# Reshaping a nanobody against an MPN domain-containing protein

The target is an MPN domain-containing protein from the FCB group of bacteria.

Target sequence, possibly a single domain: MDTVEVDTAAWERIEVHALKDYPEECCGLLIQTAEGDAVVHPCENIQNKLHEQDPETHPRTPKTAYRMDDLQVARVLKETEDAGGRLSVIYHSHIDCDAYFSEEDQNAAQFFGEPAYPGVTYLVVSVVDRKIENRKAFAWSDATSQFEEVPLKLV

Starting nanobody, numbered sequentially rather than by an antibody scheme: QVQLQESGGGLVQAGGSLRLSCAASGSIDDFTFLDWDRQAPGKQRELVATITTLSIIFYADSVKGRFTISRDNAKNTVYLQMNSLKPEDTAVYYCNAGLGFLPARSPNYWGQGTQVTVSS

All structures and outcomes here are computed, not measured: each effect comes from comparing predicted interfaces.

## 1. L54K

For binding to the target, L54K is predicted to be very harmful. The binder's L54, in CDR2, rests against the target's helical E81 and hydrogen-bonds to it through the backbone. Lysine looks like a natural partner for glutamate, yet the mutant cannot be placed reliably on the target. Leucine's greasy bulk may matter more here than a charge pair.

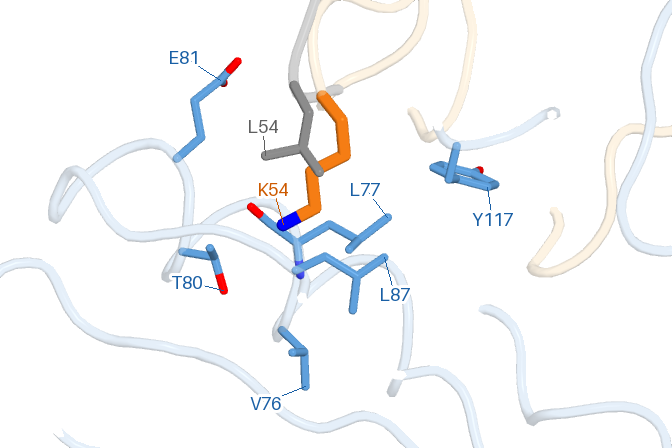
L54K overlaid on the earlier pose near target L77, E81 and L87, with the old side chain gray, the new one orange and target residues blue. The close-ups each come from a single predicted structure, whose polar contacts are dashed; some don't hold up in repeat predictions, and the text doesn't count them.

## 2. T32K, L54E and L102I

If tested, this mutant should come out far behind the working design, which is still the starting nanobody. Before the swaps, T32 in CDR1 touches target A74, and L102 in CDR3 lies against target F111 and Y117, with a backbone hydrogen bond to the latter. Position 54 now brings a negative charge toward target E81, which could repel it, but no dependable pose emerges to apportion blame.

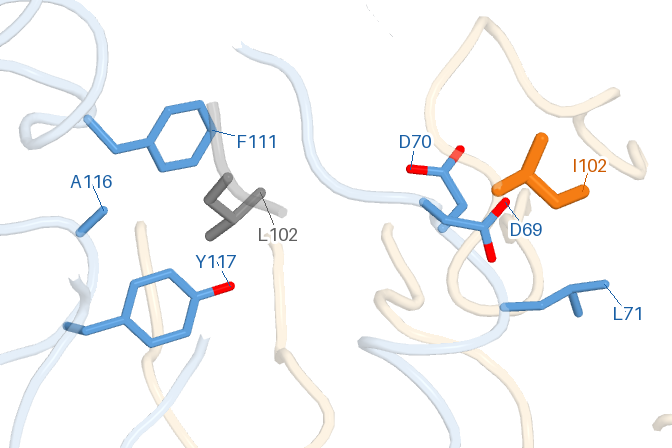
L102I overlaid on the earlier pose, with target D70, F111 and Y117.

## 3. P103K

Predicted affinity following P103K turns out much lower. This CDR3 proline nestles against target A108 and F111, while the lysine mutant finds no convincing fit. Proline probably both braces the loop and suits that nonpolar surface.

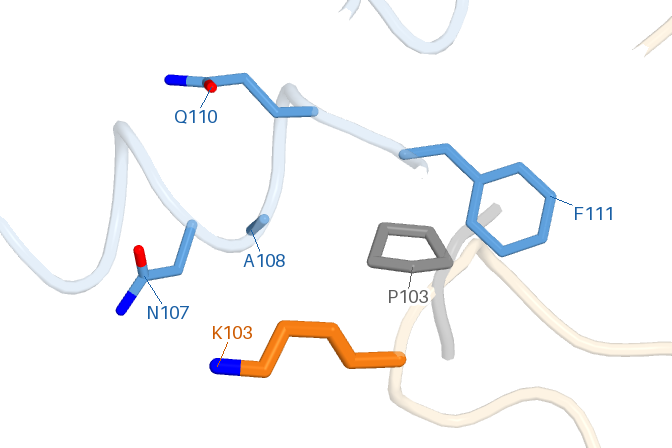
P103K overlaid on the earlier pose, beside target A108 and F111.

## 4. F58L and P103L

With F58L and P103L, the binder is expected to bind far less tightly. F58, in CDR2, covers the target's loop residues F111, E114 and A116. Both replacements are hydrophobic, yet the binding pose becomes uncertain. Each removes a ring, so shape may matter, though either swap could be responsible.

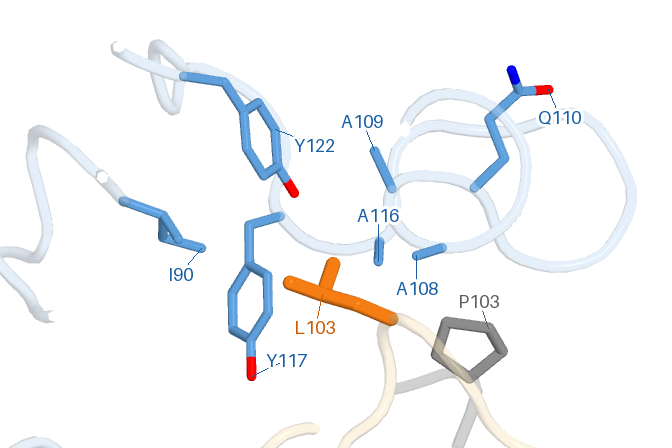
P103L with target A108, A116 and Y117.

## 5. F101L and A104Y

Modelled binding after these two CDR3 swaps improves greatly, and the mutant becomes the working design. F101 sits in a hydrophobic pocket formed by target L29, V73, L77, I90 and Y117. Leucine keeps V73, I90 and Y117, gives up L29 and L77, and reaches M68.

Meanwhile, A104 only grazes target R67, whereas tyrosine lies against both R67 and A108. Aromatic rings often pair well with arginine. The binder's T53 also gains contact with target E81. The gain could reflect a better pocket fit, the added ring, or both.

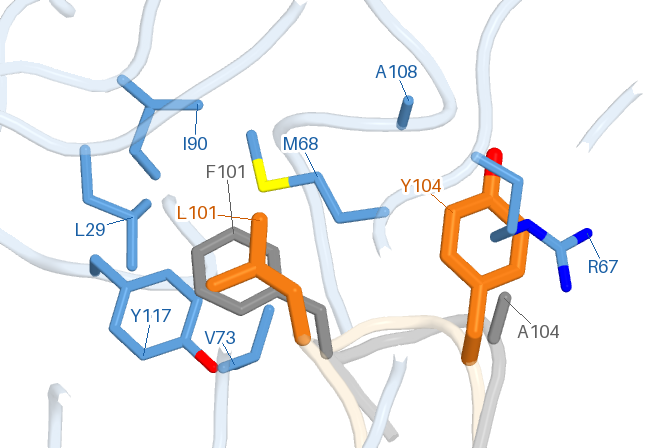
F101L and A104Y among target R67, M68, V73, I90, A108 and Y117.

## 6. D29E and L54R

In short, D29E with L54R sends predicted binding sharply downward. In the working design, the binder's D29 in CDR1 forms a salt bridge with target K78, and L54 leans on target L87 and Y117. The longer E29 instead lands near the like-charged target D82, while R54 only skims E81 and R86. Binder residues T53 and I56 lose contacts too. Repulsion and lost hydrophobic packing are both plausible causes.

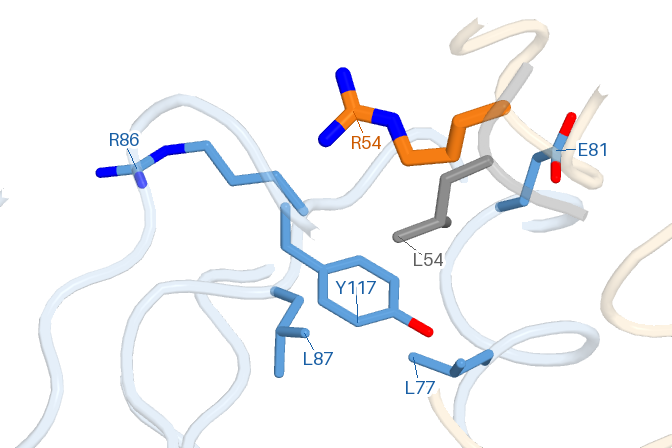
L54R near target E81, R86, L87 and Y117.

## 7. F58H

F58H is predicted to benefit binding, and it joins the working design. Like phenylalanine, histidine covers target F111, F112, E114 and A116, although it lets go of P115. It also hydrogen-bonds to E114 and to the backbone of A116. Nearby, the binder's A60 picks up target F112 as T50 loses F111. A ring with polar atoms seems well matched to this partly greasy, partly polar loop.

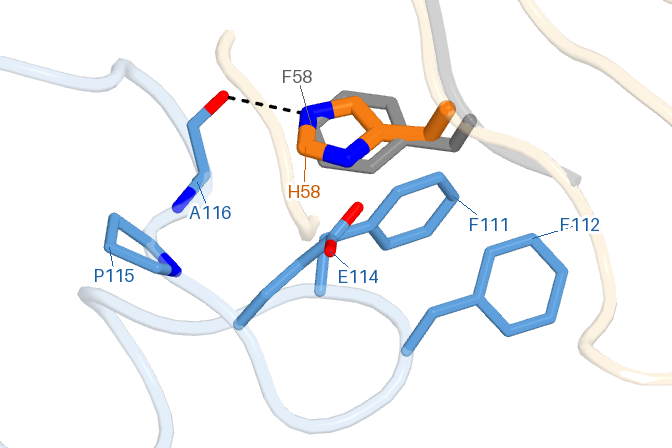
F58H against target F111, F112, E114, P115 and A116.

## 8. D29S

Put to the test, D29S should finish about level with the working design. By now the binder's D29 makes only glancing contact with target K78, and serine forms a hydrogen bond to it. Such an exposed bond may gain little over bonding to water. The swap is not kept at this step.

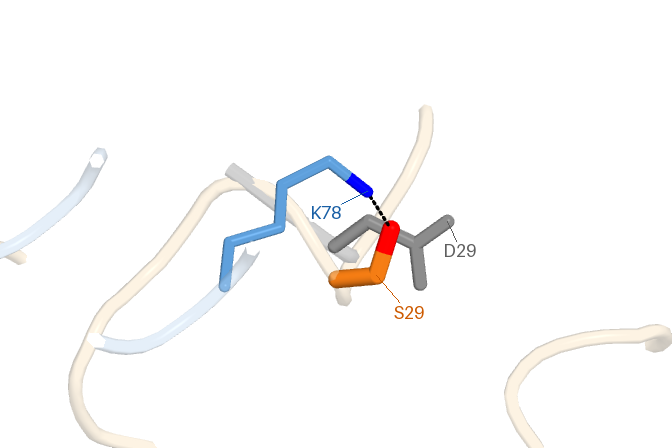
D29S beside target K78.

## 9. D30Q and Y104K

Computed affinity following D30Q and Y104K is much lower. At binder position 30, little changes: aspartate brushes target A74 and K78, glutamine only A74. Lysine at 104, however, abandons tyrosine's hold on target R67 and A108, perhaps repelled by the arginine. CDR3 also shifts, with L102 losing target F111 and Y117 and the backbone bond to Y117 passing to L101. That makes Y104K the likelier culprit.

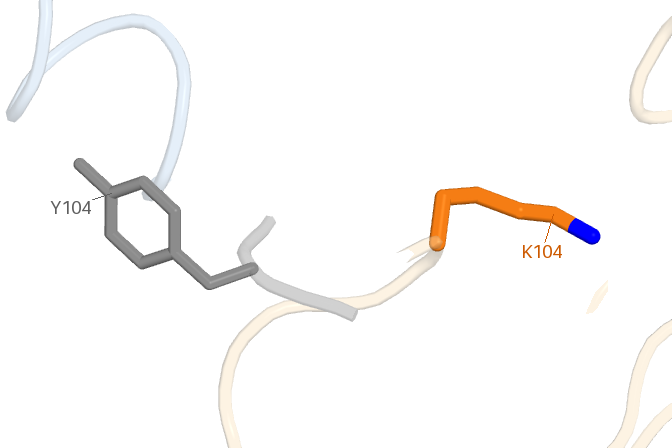
Y104K with the old binder overlaid on the new pose, where no target residue is close enough to draw.

## 10. D29S, T53I and P107I

With these swaps, the binder is expected to bind more tightly, and all three enter the working design. S29 again hydrogen-bonds to target K78, and the binder's D30 now forms a salt bridge with it. In CDR2, T53 touches target L77 and E81, while isoleucine lies along L77 and K78, plausibly a better match for their hydrocarbon portions. The binder's L54 gains target L87 but loses T80, and framework R71 gives up its salt bridge to target E81.

Position 107 in CDR3 has no lasting contact before or after. Since D29S alone made little difference, the gain probably needs at least one of the other swaps.

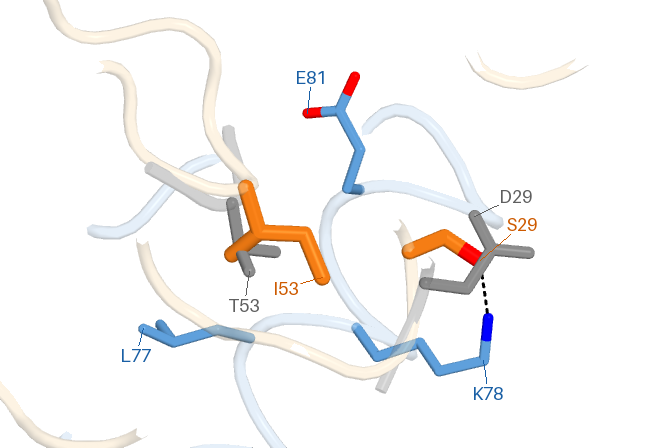
T53I and D29S with target L77, K78 and E81.

## 11. D30E, I56V and P103M

Predicted binding deteriorates after these swaps. E30 still touches target K78 but lacks aspartate's salt bridge, and the binder's S29 loses its hydrogen bond there. In CDR2, the shorter V56 keeps target P118 but no longer reaches Y117. M103 retains proline's contacts with target A108 and F111, though it may brace the loop less well. Several small losses could be adding up.

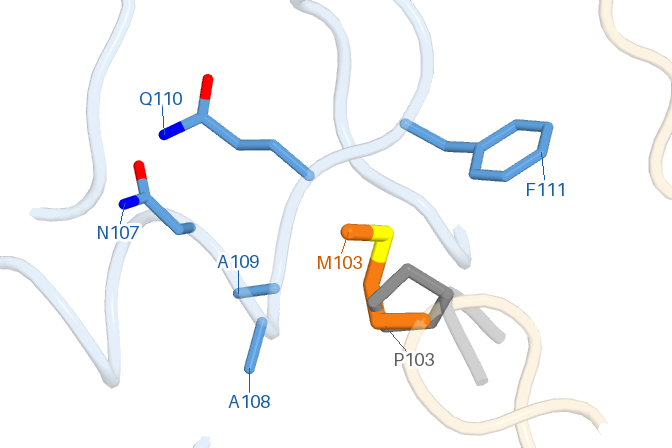
P103M beside target A108 and F111.

## 12. Y59W, G100Y and Y104H

The forecast for this trio points steeply downward, and no trustworthy pose emerges. In the working design, Y59 in CDR2 grazes target F112, and G100 in CDR3 sits just off target D70, V73 and Y117. The mutant enlarges both and shrinks the ring facing target R67 and A108. Crowding is possible, but this mutant cannot separate the effects.

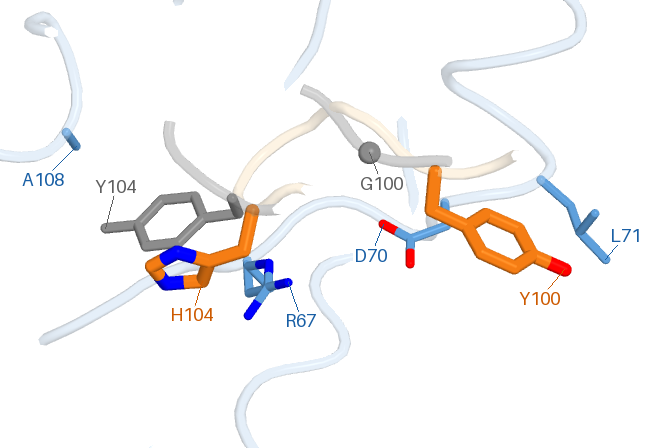
Y104H and G100Y overlaid on the earlier pose, with target R67, D70, L71 and A108.

## 13. I53H, Y59V and Y104D

In the prediction, these swaps do serious harm to binding. H53 leaves isoleucine's place on target L77 and K78 to touch and hydrogen-bond with Y117. V59 loses a marginal contact with target F112. D104 forms a salt bridge with target R67, but gives up A108 and sits near the like-charged D70. The binder's L54 also loses target L87. The new polar bonds apparently cannot repay the lost packing and possible repulsion.

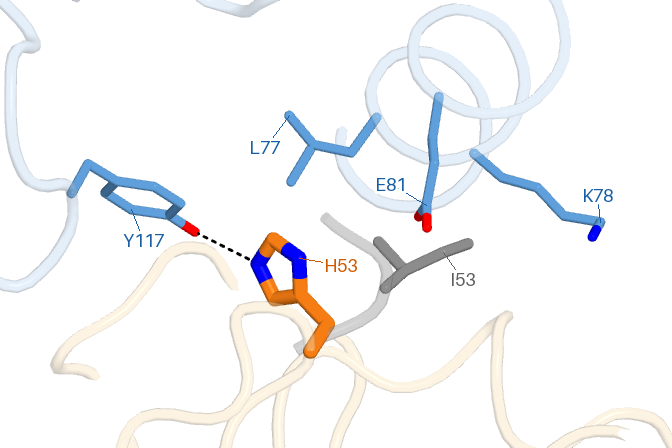
I53H with target L77, K78, E81 and Y117.

## 14. I53F, I57V and L101R

In an experiment, this mutant should trail the working design by a wide margin. It has no reliable modelled pose. I53F puts a bulkier group at target L77 and K78, and I57V trims a CDR2 residue that hardly meets target E114. L101R is the chief suspect, since leucine fills the pocket of target L29, M68, V73, I90 and Y117, where burying a charge would be costly.

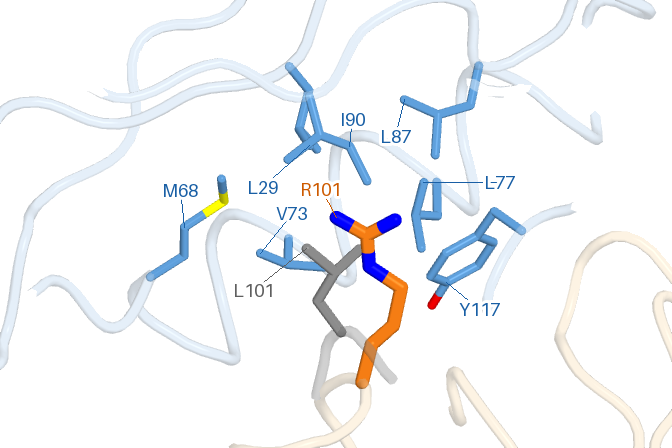
L101R overlaid on the earlier pose, among target L29, M68, V73, I90 and Y117.

## 15. G100Y

Predicted affinity with G100Y alone is far lower, with no settled pose. This swap could therefore account for mutant 12 by itself. Glycine makes only faint contact with target D70, V73 and Y117, but the space may be too tight for a ring, or CDR3 may need glycine's unusual backbone angles.

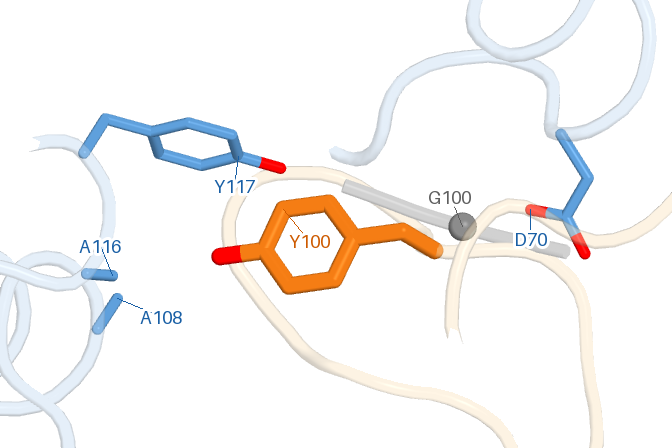
G100Y with target D70, A108, A116 and Y117.

## 16. L102P and Y104F

With L102P and Y104F, binding is expected to be much weaker. F104 preserves tyrosine's contacts with target R67 and A108. P102 keeps target F111 but loses both the packing and the backbone hydrogen bond with Y117, and the binder's L101 slips off target L29 and M68. Proline has no backbone NH to donate and constrains the loop, making it the more probable cause.

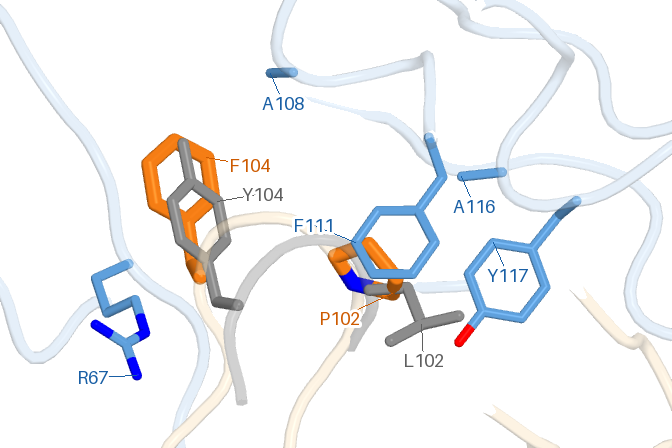
L102P and Y104F with target R67, A108, F111 and Y117.

## 17. Y104R

Modelled binding after Y104R deteriorates badly. Arginine finds no stable contact where tyrosine lay against target R67 and A108. As in mutant 9, the binder's L102 loses target Y117 and the backbone bond moves to L101. This single swap suggests that a positive charge facing R67 is enough to unsettle CDR3.

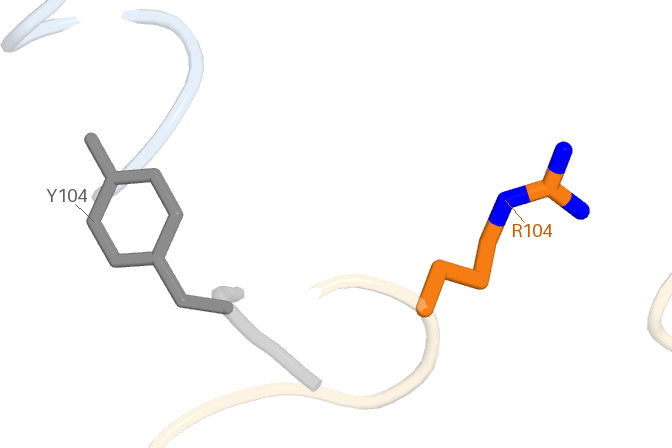
Y104R with the old binder overlaid on the new pose, and no target residue near enough to be shown.

## What this target wants

The best design overall is mutant 10, carrying D29S, T53I, F58H, F101L, A104Y and P107I. Its interface is modelled with confidence, and it is predicted to bind far better than the starting nanobody.

Final sequence: QVQLQESGGGLVQAGGSLRLSCAASGSISDFTFLDWDRQAPGKQRELVATITILSIIHYADSVKGRFTISRDNAKNTVYLQMNSLKPEDTAVYYCNAGLGLLPYRSINYWGQGTQVTVSS

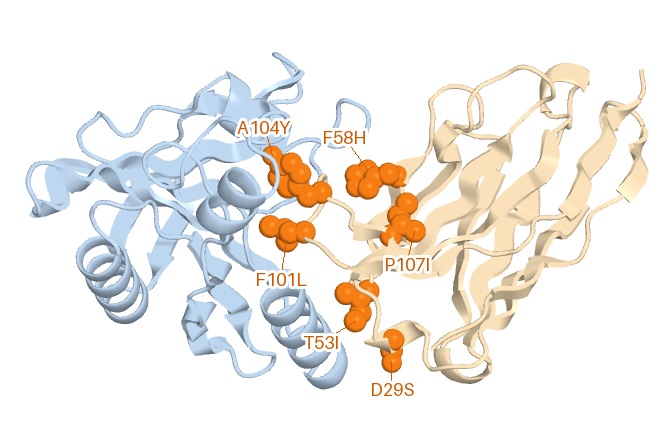
The final complex, with the target pale blue, the binder pale orange and side chains that differ from the start as orange spheres.

The predictions favor a largely hydrophobic CDR3: glycine at 100, leucine at 101 in the pocket around target M68, V73 and I90, and leucine at 102 with its backbone bonded to Y117. Proline at 103 covers target A108 and F111, and tyrosine at 104 meets R67.

In CDR2, they favor aliphatic side chains at 53, 54 and 56, spanning target L77, L87, Y117 and P118, and histidine at 58 to pack and hydrogen-bond around E114 and A116. At the rim, short polar residues at binder positions 29 and 30 suit target K78.

They disfavor bulk at binder position 100 and positive charge at 54, 103 or 104. On less direct evidence from combined swaps, they also argue against charge at 101, proline at 102 and acids at 54 or 104. Nearby opposite charges on this target seem a poor reason to give up a snug nonpolar contact.